Designing an antibody against a Thermoproteota RNA polymerase

A tryptophan stands out from a helix of the target, a DNA-directed RNA polymerase from Thermoproteota, with hydrophobic and charged side chains around it. The binder is an antibody Fv.

Target: MPNMKQYTERDYIDEKLLMAVDKAAEILAEHISEWSDTIDAYWLLRRHEDEVGIPVTYDIVEQAVEKVRKTLESTDHSVSQVKV

Starting design: VH: QVQLLESGGKLVKPGGSLRLSCAASGFTFSRNAMIWIRQAPGKGLEWISYISSSGFVIIYADSLMGRFTISRDNAKNSLYLQMNSLRTEDTAVYYCARVDFEFDPDGYLFLYLRHWGQGTLVTVSS VL: DIVMTQSPLSLPVTPGEPASISCRSSQSYNPYYTPATPEWYLQKPGQSPQLLIYLASNRLSGVPDRFSGSGSGTDFTLKISRVEAEDAGVYYCMQEYRSTITFGGGTKVEIK

Structure prediction before any mutation:
């Protein structure tokens, strides 16, 4: 078992931020037709902060947008390479 | 120099419709979100609606109950407010304002309204 | 939606004296939502509103240093250290909350 005395307040904050980015990305993907840039995404997420779990910051939104973009590129790439 | 000029305000009867315009100059209109704000005679400021720079995100104040439609034409540097089913309580000076976004030191987005038009008066009366 | 409550509604002030305007947000503490950072606007007689203070305490460039904003949580104050005749008008606080914009009811500053 890891030594819990070495688990810092910073480590806890980092984990909450990672979970917030994942949830924000999920929300942005569910609403993919409702935003086109980072400011749109931020404004959308502003209304969903209770689902995100913490107040959103630019860093959370930027990471969530990039995560959605990478997921769409990977999904589109995979679908494109599999003959339908 | 940033300029915003509202037009189209006039006397209309209850139940009527009216379209307001806001002409923008002195900045790249397509890069800014815009809002409408109104002020009834002798009363305070009331936010009406918001439209993002691309027009993709639109938000209305709940009090309007679907009677107003905000739109923009970035090729014409123009913002619009279509007002339907007008009521006497819609009598007000209507302002357009340019939205500026910035991030605070903690990384939270905030907006502020540095540039306002002069307003256009809408009177709804029998 | 939130309510922004201003007090006083009317504030007659002798030139050279200080003025203090209060704004209270009805926004409850909520760890999920972005904290309030209200702004202050002045509407001089016959004019459109103009921004004075953003992020509760930052003066917009060109705003005289006799204007100061302060506060945190739900309680915010605009102070004018020495009121001048040109300061007459109606002062509004404003807050954005969950992508909606709310103005306070206004405080009319009159020069006696």
């Amino acid at each position: 078992m890891p030594n819990m005395k070495q688990y810092t307040e910073r480590d806890y904050i980092d984990e909450k931020l990672l979970m917030a980015v994942d949830k924000a990305a999920e929300i942005l993907a569910e609403h993919i037709s409702e935003w086109s840039d980072t400011i749109d995404a931020y404004w959308l997420l502003r209304r969903h902060e209770d689902e995100v779990g913490i107040p959103v910051t630019y860093d959370i939104v930027e990471q969530a947008v990039e995560k959605v973009r990478k997921t769409l590129e990977s999904t589109d790439h995979s679908v494109s390479q599999v003959k339908v | 120099q940033v300029q915003l000029l509202e037009s189209g305000g006039k006397l209309v009867k209850p139940g009527g419709s009216l379209r307001l315009s806001c002409a923008a100059s002195g900045f790249t209109f397509s890069r800014n979100a815009m809002i409408w704000i109104r002020q009834a005679p002798g009363k305070g400021l009331e936010w009406i609606s918001y439209i993002s720079s691309s027009g993709f995100v639109i938000i209305y104040a709940d009090s309007l109950m679907g009677r107003f439609t905000i739109s923009r034409d970035n090729a014409k540097n123009s913002l619009y407010l279509q007002m339907n089913s007008l009521r006497t309580e819609d009598t007000a000076v209507y302002y357009c304002a340019r939205v500026d976004f910035e991030f605070d030191p903690d990384g939270y987005l905030f907006l502020y309204l540095r540039h306002w038009g002069q307003g256009t008066l809408v009177t709804v009366s029998s | 939606d939130i309510v922004m409550t201003q007090s006083p509604l009317s504030l007659p002030v002798t030139p050279g004296e200080p003025a203090s305007i209060s704004c209270r947000s009805s926004q409850s503490y909520n760890p999920y939502y972005t904290p309030a950072t209200p702004e202050w606007y002045l509407q001089k007689p016959g004019q459109s509103p103009q921004l004075l203070i953003y992020l509760a305490s930052n003066r917009l460039s060109g705003v005289p240093d006799r204007f100061s904003g302060s506060g945190s949580g739900t309680d915010f104050t605009l102070k004018i250290s020495r009121v001048e005749a040109e300061d007459a008008g109606v002062y509004y606080c404003m807050q954005e909350y969950r992508s909606t914009i709310t103005f306070g009811g206004g405080t009319k500053v009159e020069i006696k």

All structures and outcomes here are computed predictions, unverified by experiment. Numbering runs sequentially along each chain. Binder residues are marked heavy or light; all others belong to the target. Each variant is compared with the parent, the best design so far.

1. Problem: Heavy Val57, in CDR-H2, rests against Asp40. What does heavy V57L do? Solution: Predicted affinity increases, and this variant becomes the parent. Leucine keeps Asp40, reaches Trp43 and Leu44, and forms a backbone-to-backbone hydrogen bond with Glu34. Its extra length probably lets it cover more hydrophobic surface.

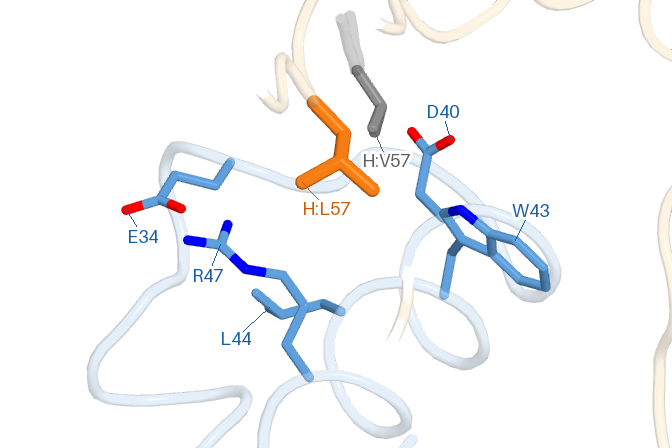
Heavy V57L near Glu34, Asp40, Trp43 and Leu44, with the old side chain gray, the new one orange and target residues blue. The close-ups each come from a single predicted structure, whose polar contacts are dashed; the text counts only contacts that most of the models share.

2. Problem: Heavy Leu57 now meets Glu34, Asp40, Trp43 and Leu44. How does heavy L57K fare? Solution: Predicted affinity falls sharply, and no reliable pose emerges. Despite the nearby acids, this spot seems to prefer a branched hydrocarbon to a charge.

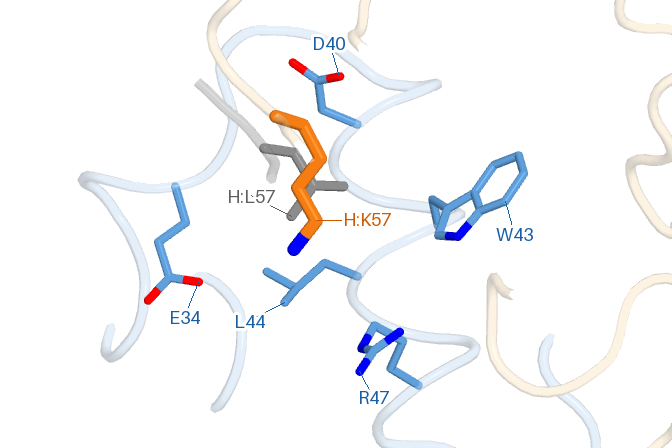
Heavy L57K beside Glu34, Asp40, Trp43 and Leu44.

3. Problem: Heavy Ser53, in CDR-H2, grazes Asp37. What follows from heavy S53T? Solution: Predicted affinity is essentially unchanged, so the parent stays. Threonine also just brushes Asp37, its added methyl apparently finding little to do.

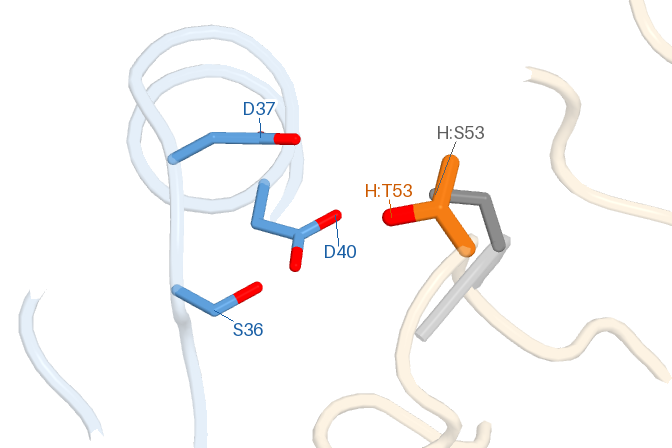
Heavy S53T near Ser36, Asp37 and Asp40.

4. Problem: Neighboring heavy Ser52 makes slight contact with Asp40. What about heavy S52R? Solution: The variant is far inferior by the score, and its placement is uncertain. A salt bridge is conceivable, but arginine may simply be too large here.

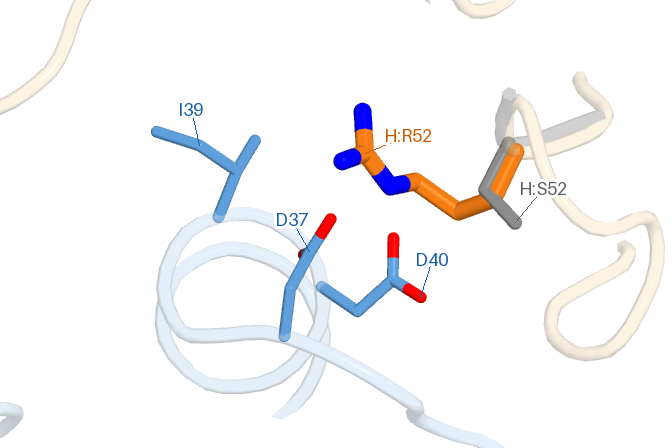
Heavy S52R overlaid on the parent's pose, near Asp37, Ile39 and Asp40.

5. Problem: Heavy Phe101, in CDR-H3, lies against Ile39 and Trp43, while light Thr34, in CDR-L1, hydrogen-bonds to Arg46 and Glu49. What happens with heavy F101K plus light T34L? Solution: The pair is predicted to destabilize the complex severely, leaving no trustworthy pose. One replacement brings charge to a hydrophobic patch and the other removes a bonding hydroxyl; either could be responsible.

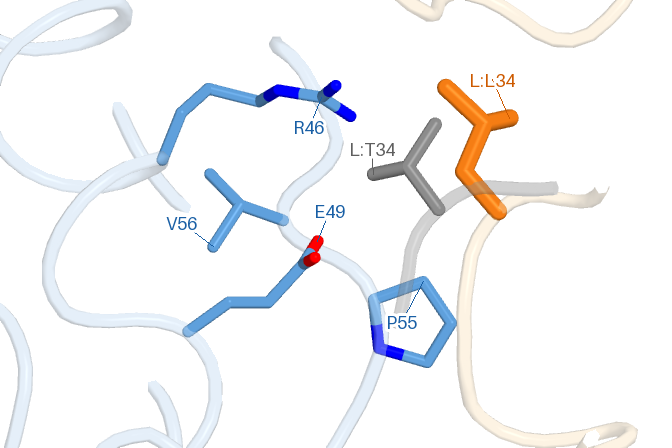
Light T34L near Arg46 and Glu49.

6. Problem: Heavy Tyr50 touches Trp43, and heavy Phe103 spans Ile39, Tyr42 and Tyr58. Light Arg98, in CDR-L3, forms a salt bridge with Asp50 and a hydrogen bond to the Arg47 backbone. What comes of heavy Y50S/F103L with light R98S? Solution: Predicted affinity decreases. Heavy Ser50 still meets Trp43, but heavy Leu103 retains only Tyr58, and light Ser98 loses both polar links. Heavy Leu57 also gives up its Glu34 bond. These losses plausibly outweigh a new bond from heavy Ser54 to Asp40.

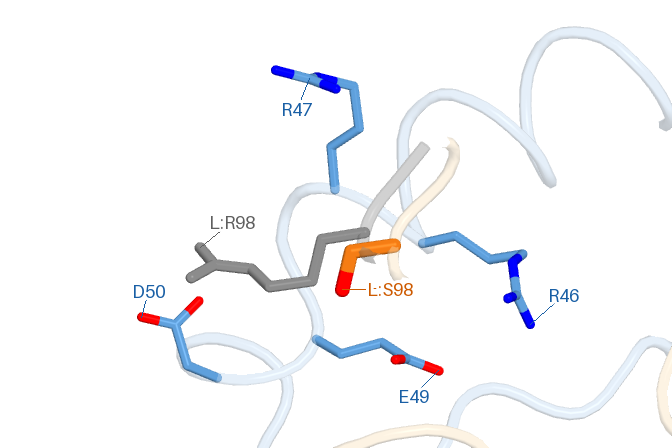
Light R98S near Arg46, Arg47 and Asp50.

7. Problem: Light Tyr32 touches Gly53, light Thr34 bonds to Arg46 and Glu49, and light Ser99 bonds to the Trp43 backbone. How does light Y32K/T34S/S99M compare? Solution: It underperforms badly in silico. Light Lys32 meets Pro55, and light Ser34 keeps a bond to Glu49 but none to Arg46. Light Met99 lies against Trp43 and Arg47 without the backbone bond. Lost hydrogen bonds may explain the drop, though no replacement is isolated.

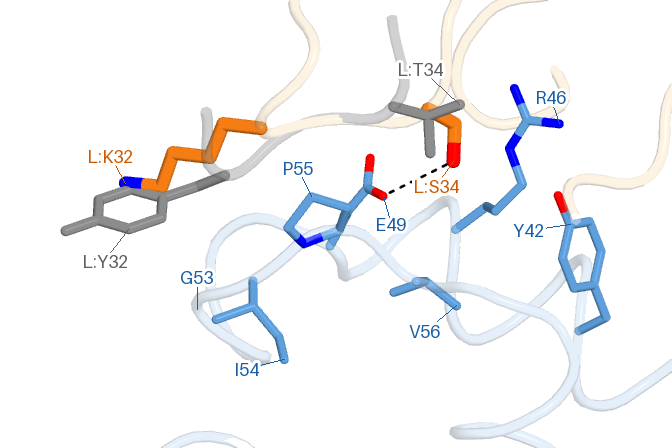
Light Y32K/T34S near Arg46, Glu49, Gly53 and Pro55.

8. Problem: Heavy Leu109, in CDR-H3, nestles among Ile39, Tyr42 and Trp43, its backbone bonding to Tyr42 and Arg46. Light Ser99 contacts Trp43 and Arg47. What is the effect of heavy L109R with light S99Q? Solution: Predicted affinity falls steeply, with no dependable pose. Arginine likely suits this hydrophobic niche beside Arg46 poorly, but the glutamine may share the blame.

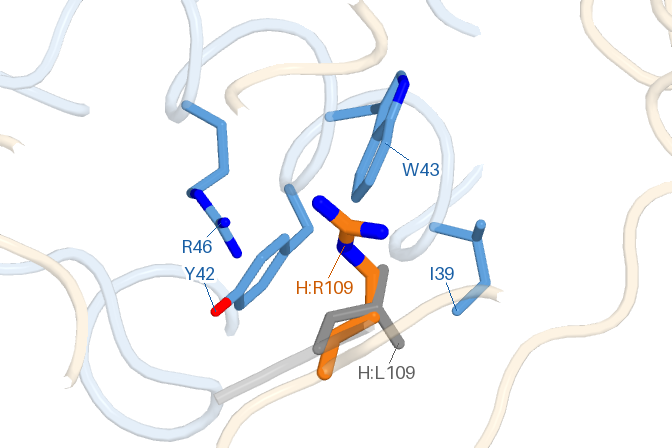
Heavy L109R overlaid on the parent's pose, among Ile39, Tyr42, Trp43 and Arg46.

9. Problem: Light Arg98 links to Asp50 and the Arg47 backbone. What does light R98V do alone? Solution: It is predicted to destabilize the complex greatly, and docking becomes uncertain. Short, nonpolar valine presumably cannot serve these polar partners.

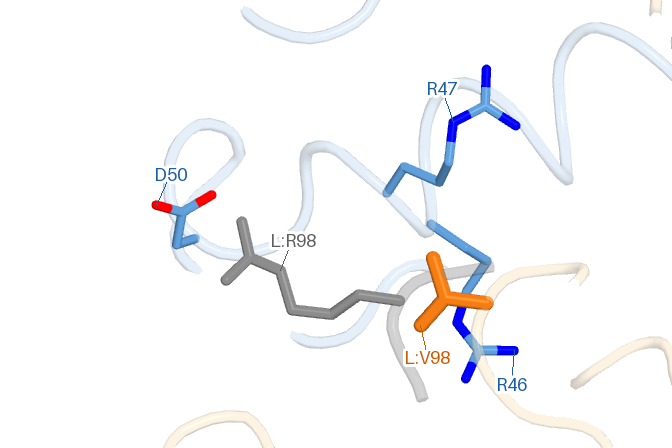
Light R98V near Arg46, Arg47 and Asp50.

10. Problem: Heavy Leu111, in CDR-H3, leans on Trp43, and light Arg98 pairs with Asp50. How does heavy L111H fare with light R98W? Solution: Predicted affinity decreases greatly, and no clear pose is found. A bulky ring in place of the arginine could suffice, although a polar histidine against Trp43 may contribute.

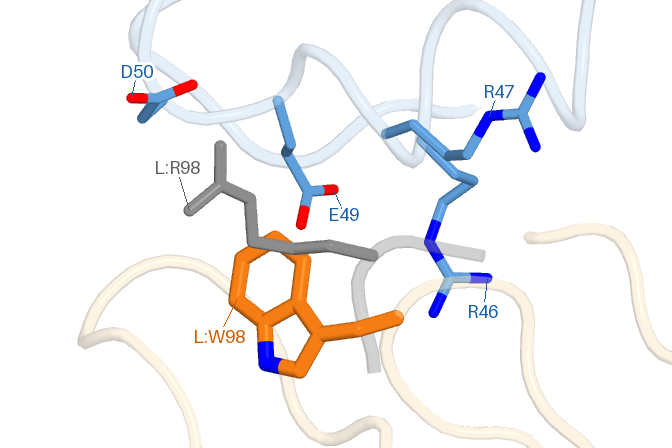
Light R98W near Arg46, Arg47, Glu49 and Asp50.

11. Problem: Heavy Tyr50, heavy Phe101 and light Ser99 all touch Trp43. What results from heavy Y50I/F101M with light S99R? Solution: By the score this variant is much inferior, and it cannot be placed reliably. Two aromatic neighbors of Trp43 vanish while a positive charge arrives near Arg46 and Arg47, and any of these could hurt.

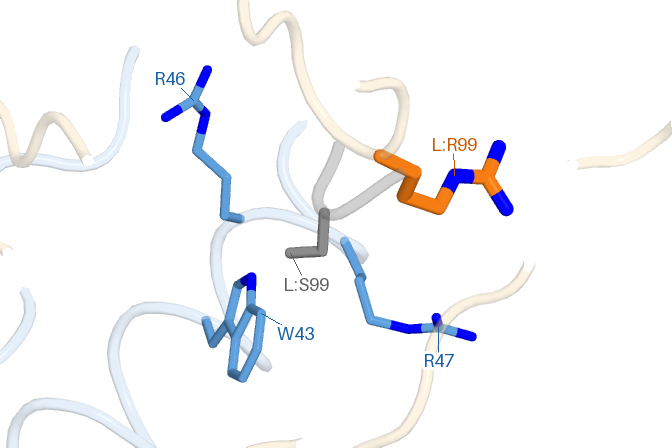
Light S99R near Trp43, Arg46 and Arg47.

12. Problem: Heavy Phe103 covers Ile39, Tyr42 and Tyr58, and light Tyr33 lies along Glu49 and Asp50. What about heavy F103A with light Y33H? Solution: The variant underperforms in silico. Light His33 hydrogen-bonds to Asp50, but heavy Ala103 makes no lasting contact. Heavy Leu109 trades Ile39 and Trp43 for Tyr58 and loses its Arg46 bond, a shift that may account for the decline.

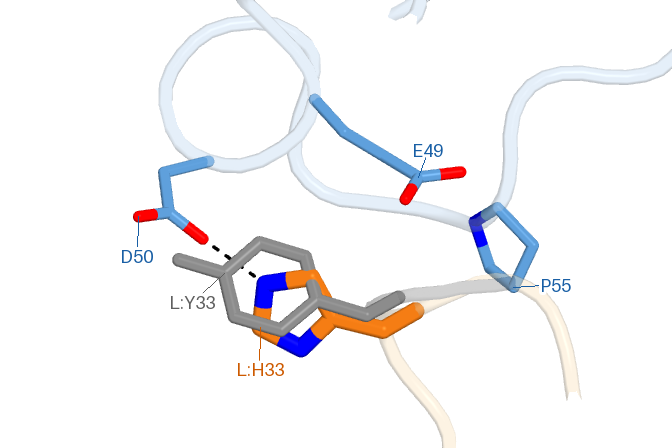
Light Y33H near Glu49, Asp50 and Pro55.

13. Problem: Heavy Phe56, in CDR-H2, contacts Trp35, Ser36 and Lys83, while heavy Phe103 meets Ile39, Tyr42 and Tyr58. What does heavy F56R/F103W bring? Solution: Predicted affinity rises, making this the parent. Heavy Arg56 lies against Glu34 and Ser36, and heavy Trp103 adds Thr38 to the old contacts. A positive charge beside an acid and a broader ring are both plausible benefits, but cannot be separated.

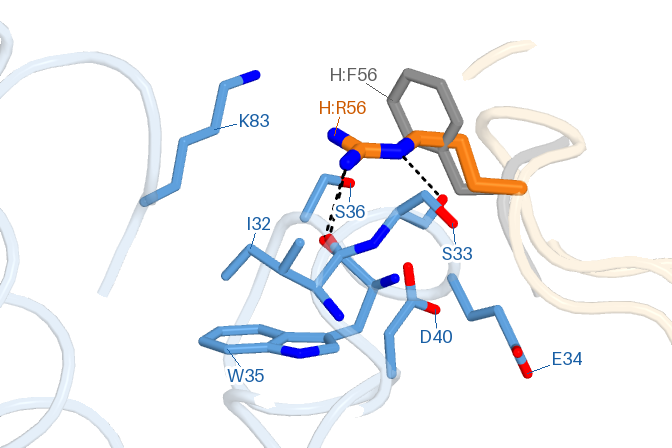
Heavy F56R near Glu34, Trp35, Ser36 and Lys83.

14. Problem: Heavy Leu111 touches Trp43, whereas light Pro35, in CDR-L1, has no regular target partner. How does heavy L111N with light P35Y compare? Solution: Predicted affinity falls. The asparagine still meets Trp43, and the tyrosine stays off the target. Light Tyr33 loses Glu49 and Asp50, and light Thr34 its Arg46 bond. Either a polar group against the tryptophan or a shifted light loop might be the cause.

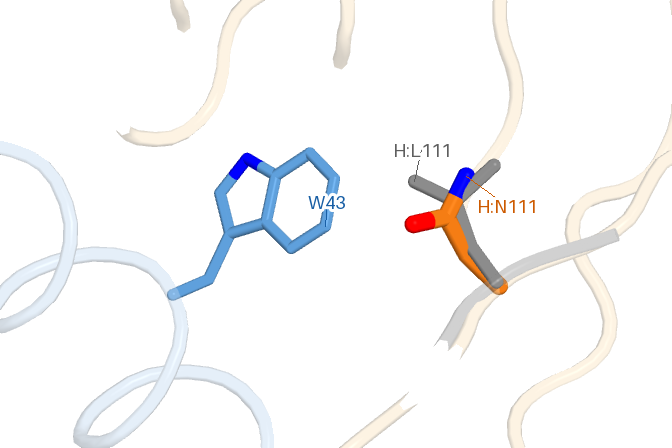
Heavy L111N beside Trp43.

15. Problem: Heavy Ala33, in CDR-H1, and light Pro35 lack stable target contacts, and heavy Ser53 skims Asp37. What follows from heavy A33Y/S53P with light P35Y? Solution: The combination outperforms the parent in silico and succeeds it. Heavy Tyr33 settles against Ile39 and Trp43 and hydrogen-bonds to both the side chain and backbone of Asp40, while heavy Tyr50 leaves Trp43. Heavy Pro53 only brushes Asp40, and light Tyr35 remains off the target. The contacts point toward heavy Tyr33, but no variant tests it alone.

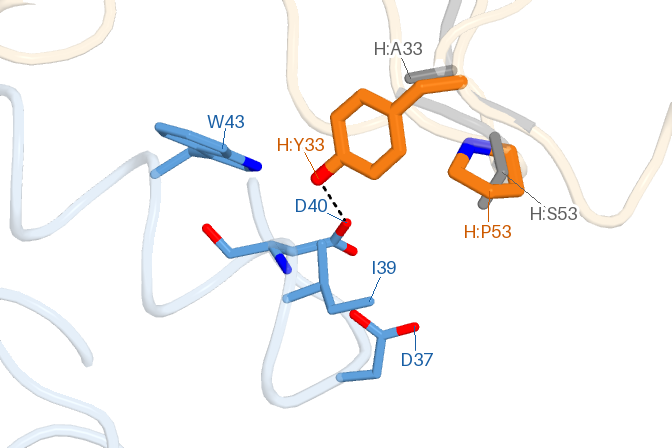
Heavy A33Y/S53P near Asp37, Ile39, Asp40 and Trp43.

16. Problem: In this parent, heavy Trp103 rests on Tyr42 and Tyr58, and light Arg98 only skirts Arg46, Arg47, Glu49 and Asp50. What does heavy W103E with light R98Q do? Solution: Predicted affinity holds about level, and the parent stays. Heavy Glu103 hardly reaches Tyr58, but heavy Leu109 picks up that residue. Light Gln98 contacts Glu49 and hydrogen-bonds to Asp50. These gains may offset the missing ring.

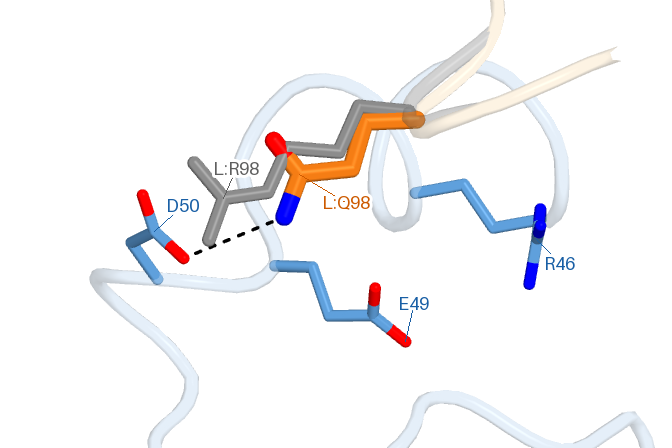
Light R98Q, from the double replacement, near Arg46, Glu49 and Asp50.

17. Problem: Light Arg98 sits loosely beside Glu49 and Asp50. What does light R98Q do by itself? Solution: The variant is about equal by the score and is not adopted. Glutamine again meets Glu49 and bonds to Asp50, seemingly a fair substitute for an arginine that has already lost its salt bridge. By comparison with variant 16, heavy W103E also appears to cost little here.

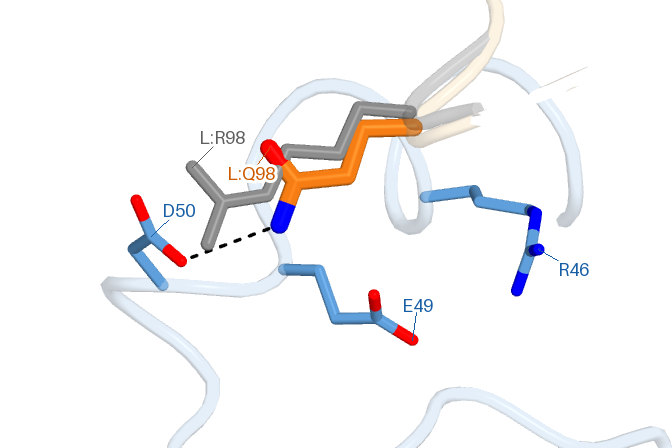
Light R98Q alone, near Arg46, Glu49 and Asp50.

The best design is variant 15, carrying heavy A33Y/S53P/F56R/V57L/F103W and light P35Y. Its interface is modelled with confidence, and its predicted affinity is far above the start's.

Final design: VH: QVQLLESGGKLVKPGGSLRLSCAASGFTFSRNYMIWIRQAPGKGLEWISYISPSGRLIIYADSLMGRFTISRDNAKNSLYLQMNSLRTEDTAVYYCARVDFEWDPDGYLFLYLRHWGQGTLVTVSS VL: DIVMTQSPLSLPVTPGEPASISCRSSQSYNPYYTYATPEWYLQKPGQSPQLLIYLASNRLSGVPDRFSGSGSGTDFTLKISRVEAEDAGVYYCMQEYRSTITFGGGTKVEIK

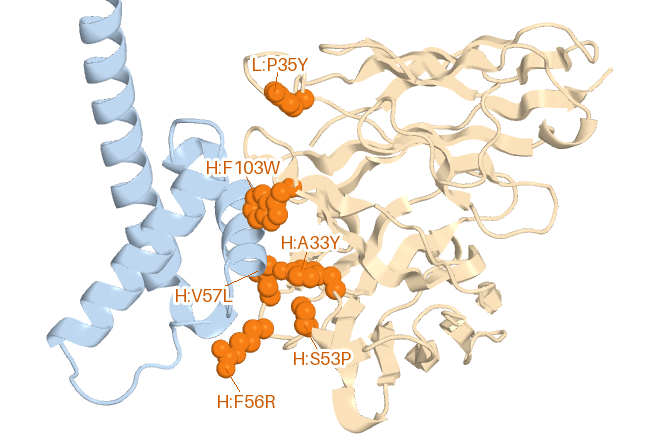
The final complex, with the target pale blue, the binder pale orange and side chains that differ from the start as orange spheres.

What does this target want? The predictions favor hydrophobic cover for Ile39, Tyr42 and Trp43, supplied by heavy Phe101, Leu109 and Leu111, with heavy Tyr33 also bonding to Asp40. They favor leucine at heavy 57, reaching Leu44, and accommodate arginine at heavy 56 beside Glu34. A large ring at heavy 103 covers Tyr42 and Tyr58, but looks dispensable in the final design.

The charged edge appears to want polar partners: light Glu96 pairing with Arg46, light Ser99 bonding to the backbone of Trp43 and Arg47, and arginine or glutamine at light 98. The clearest things to avoid are lysine at heavy 57, arginine at heavy 52 and valine at light 98. Combined replacements also argue, less directly, against polar or charged side chains at heavy 101, 109 and 111, and against larger ones at light 99.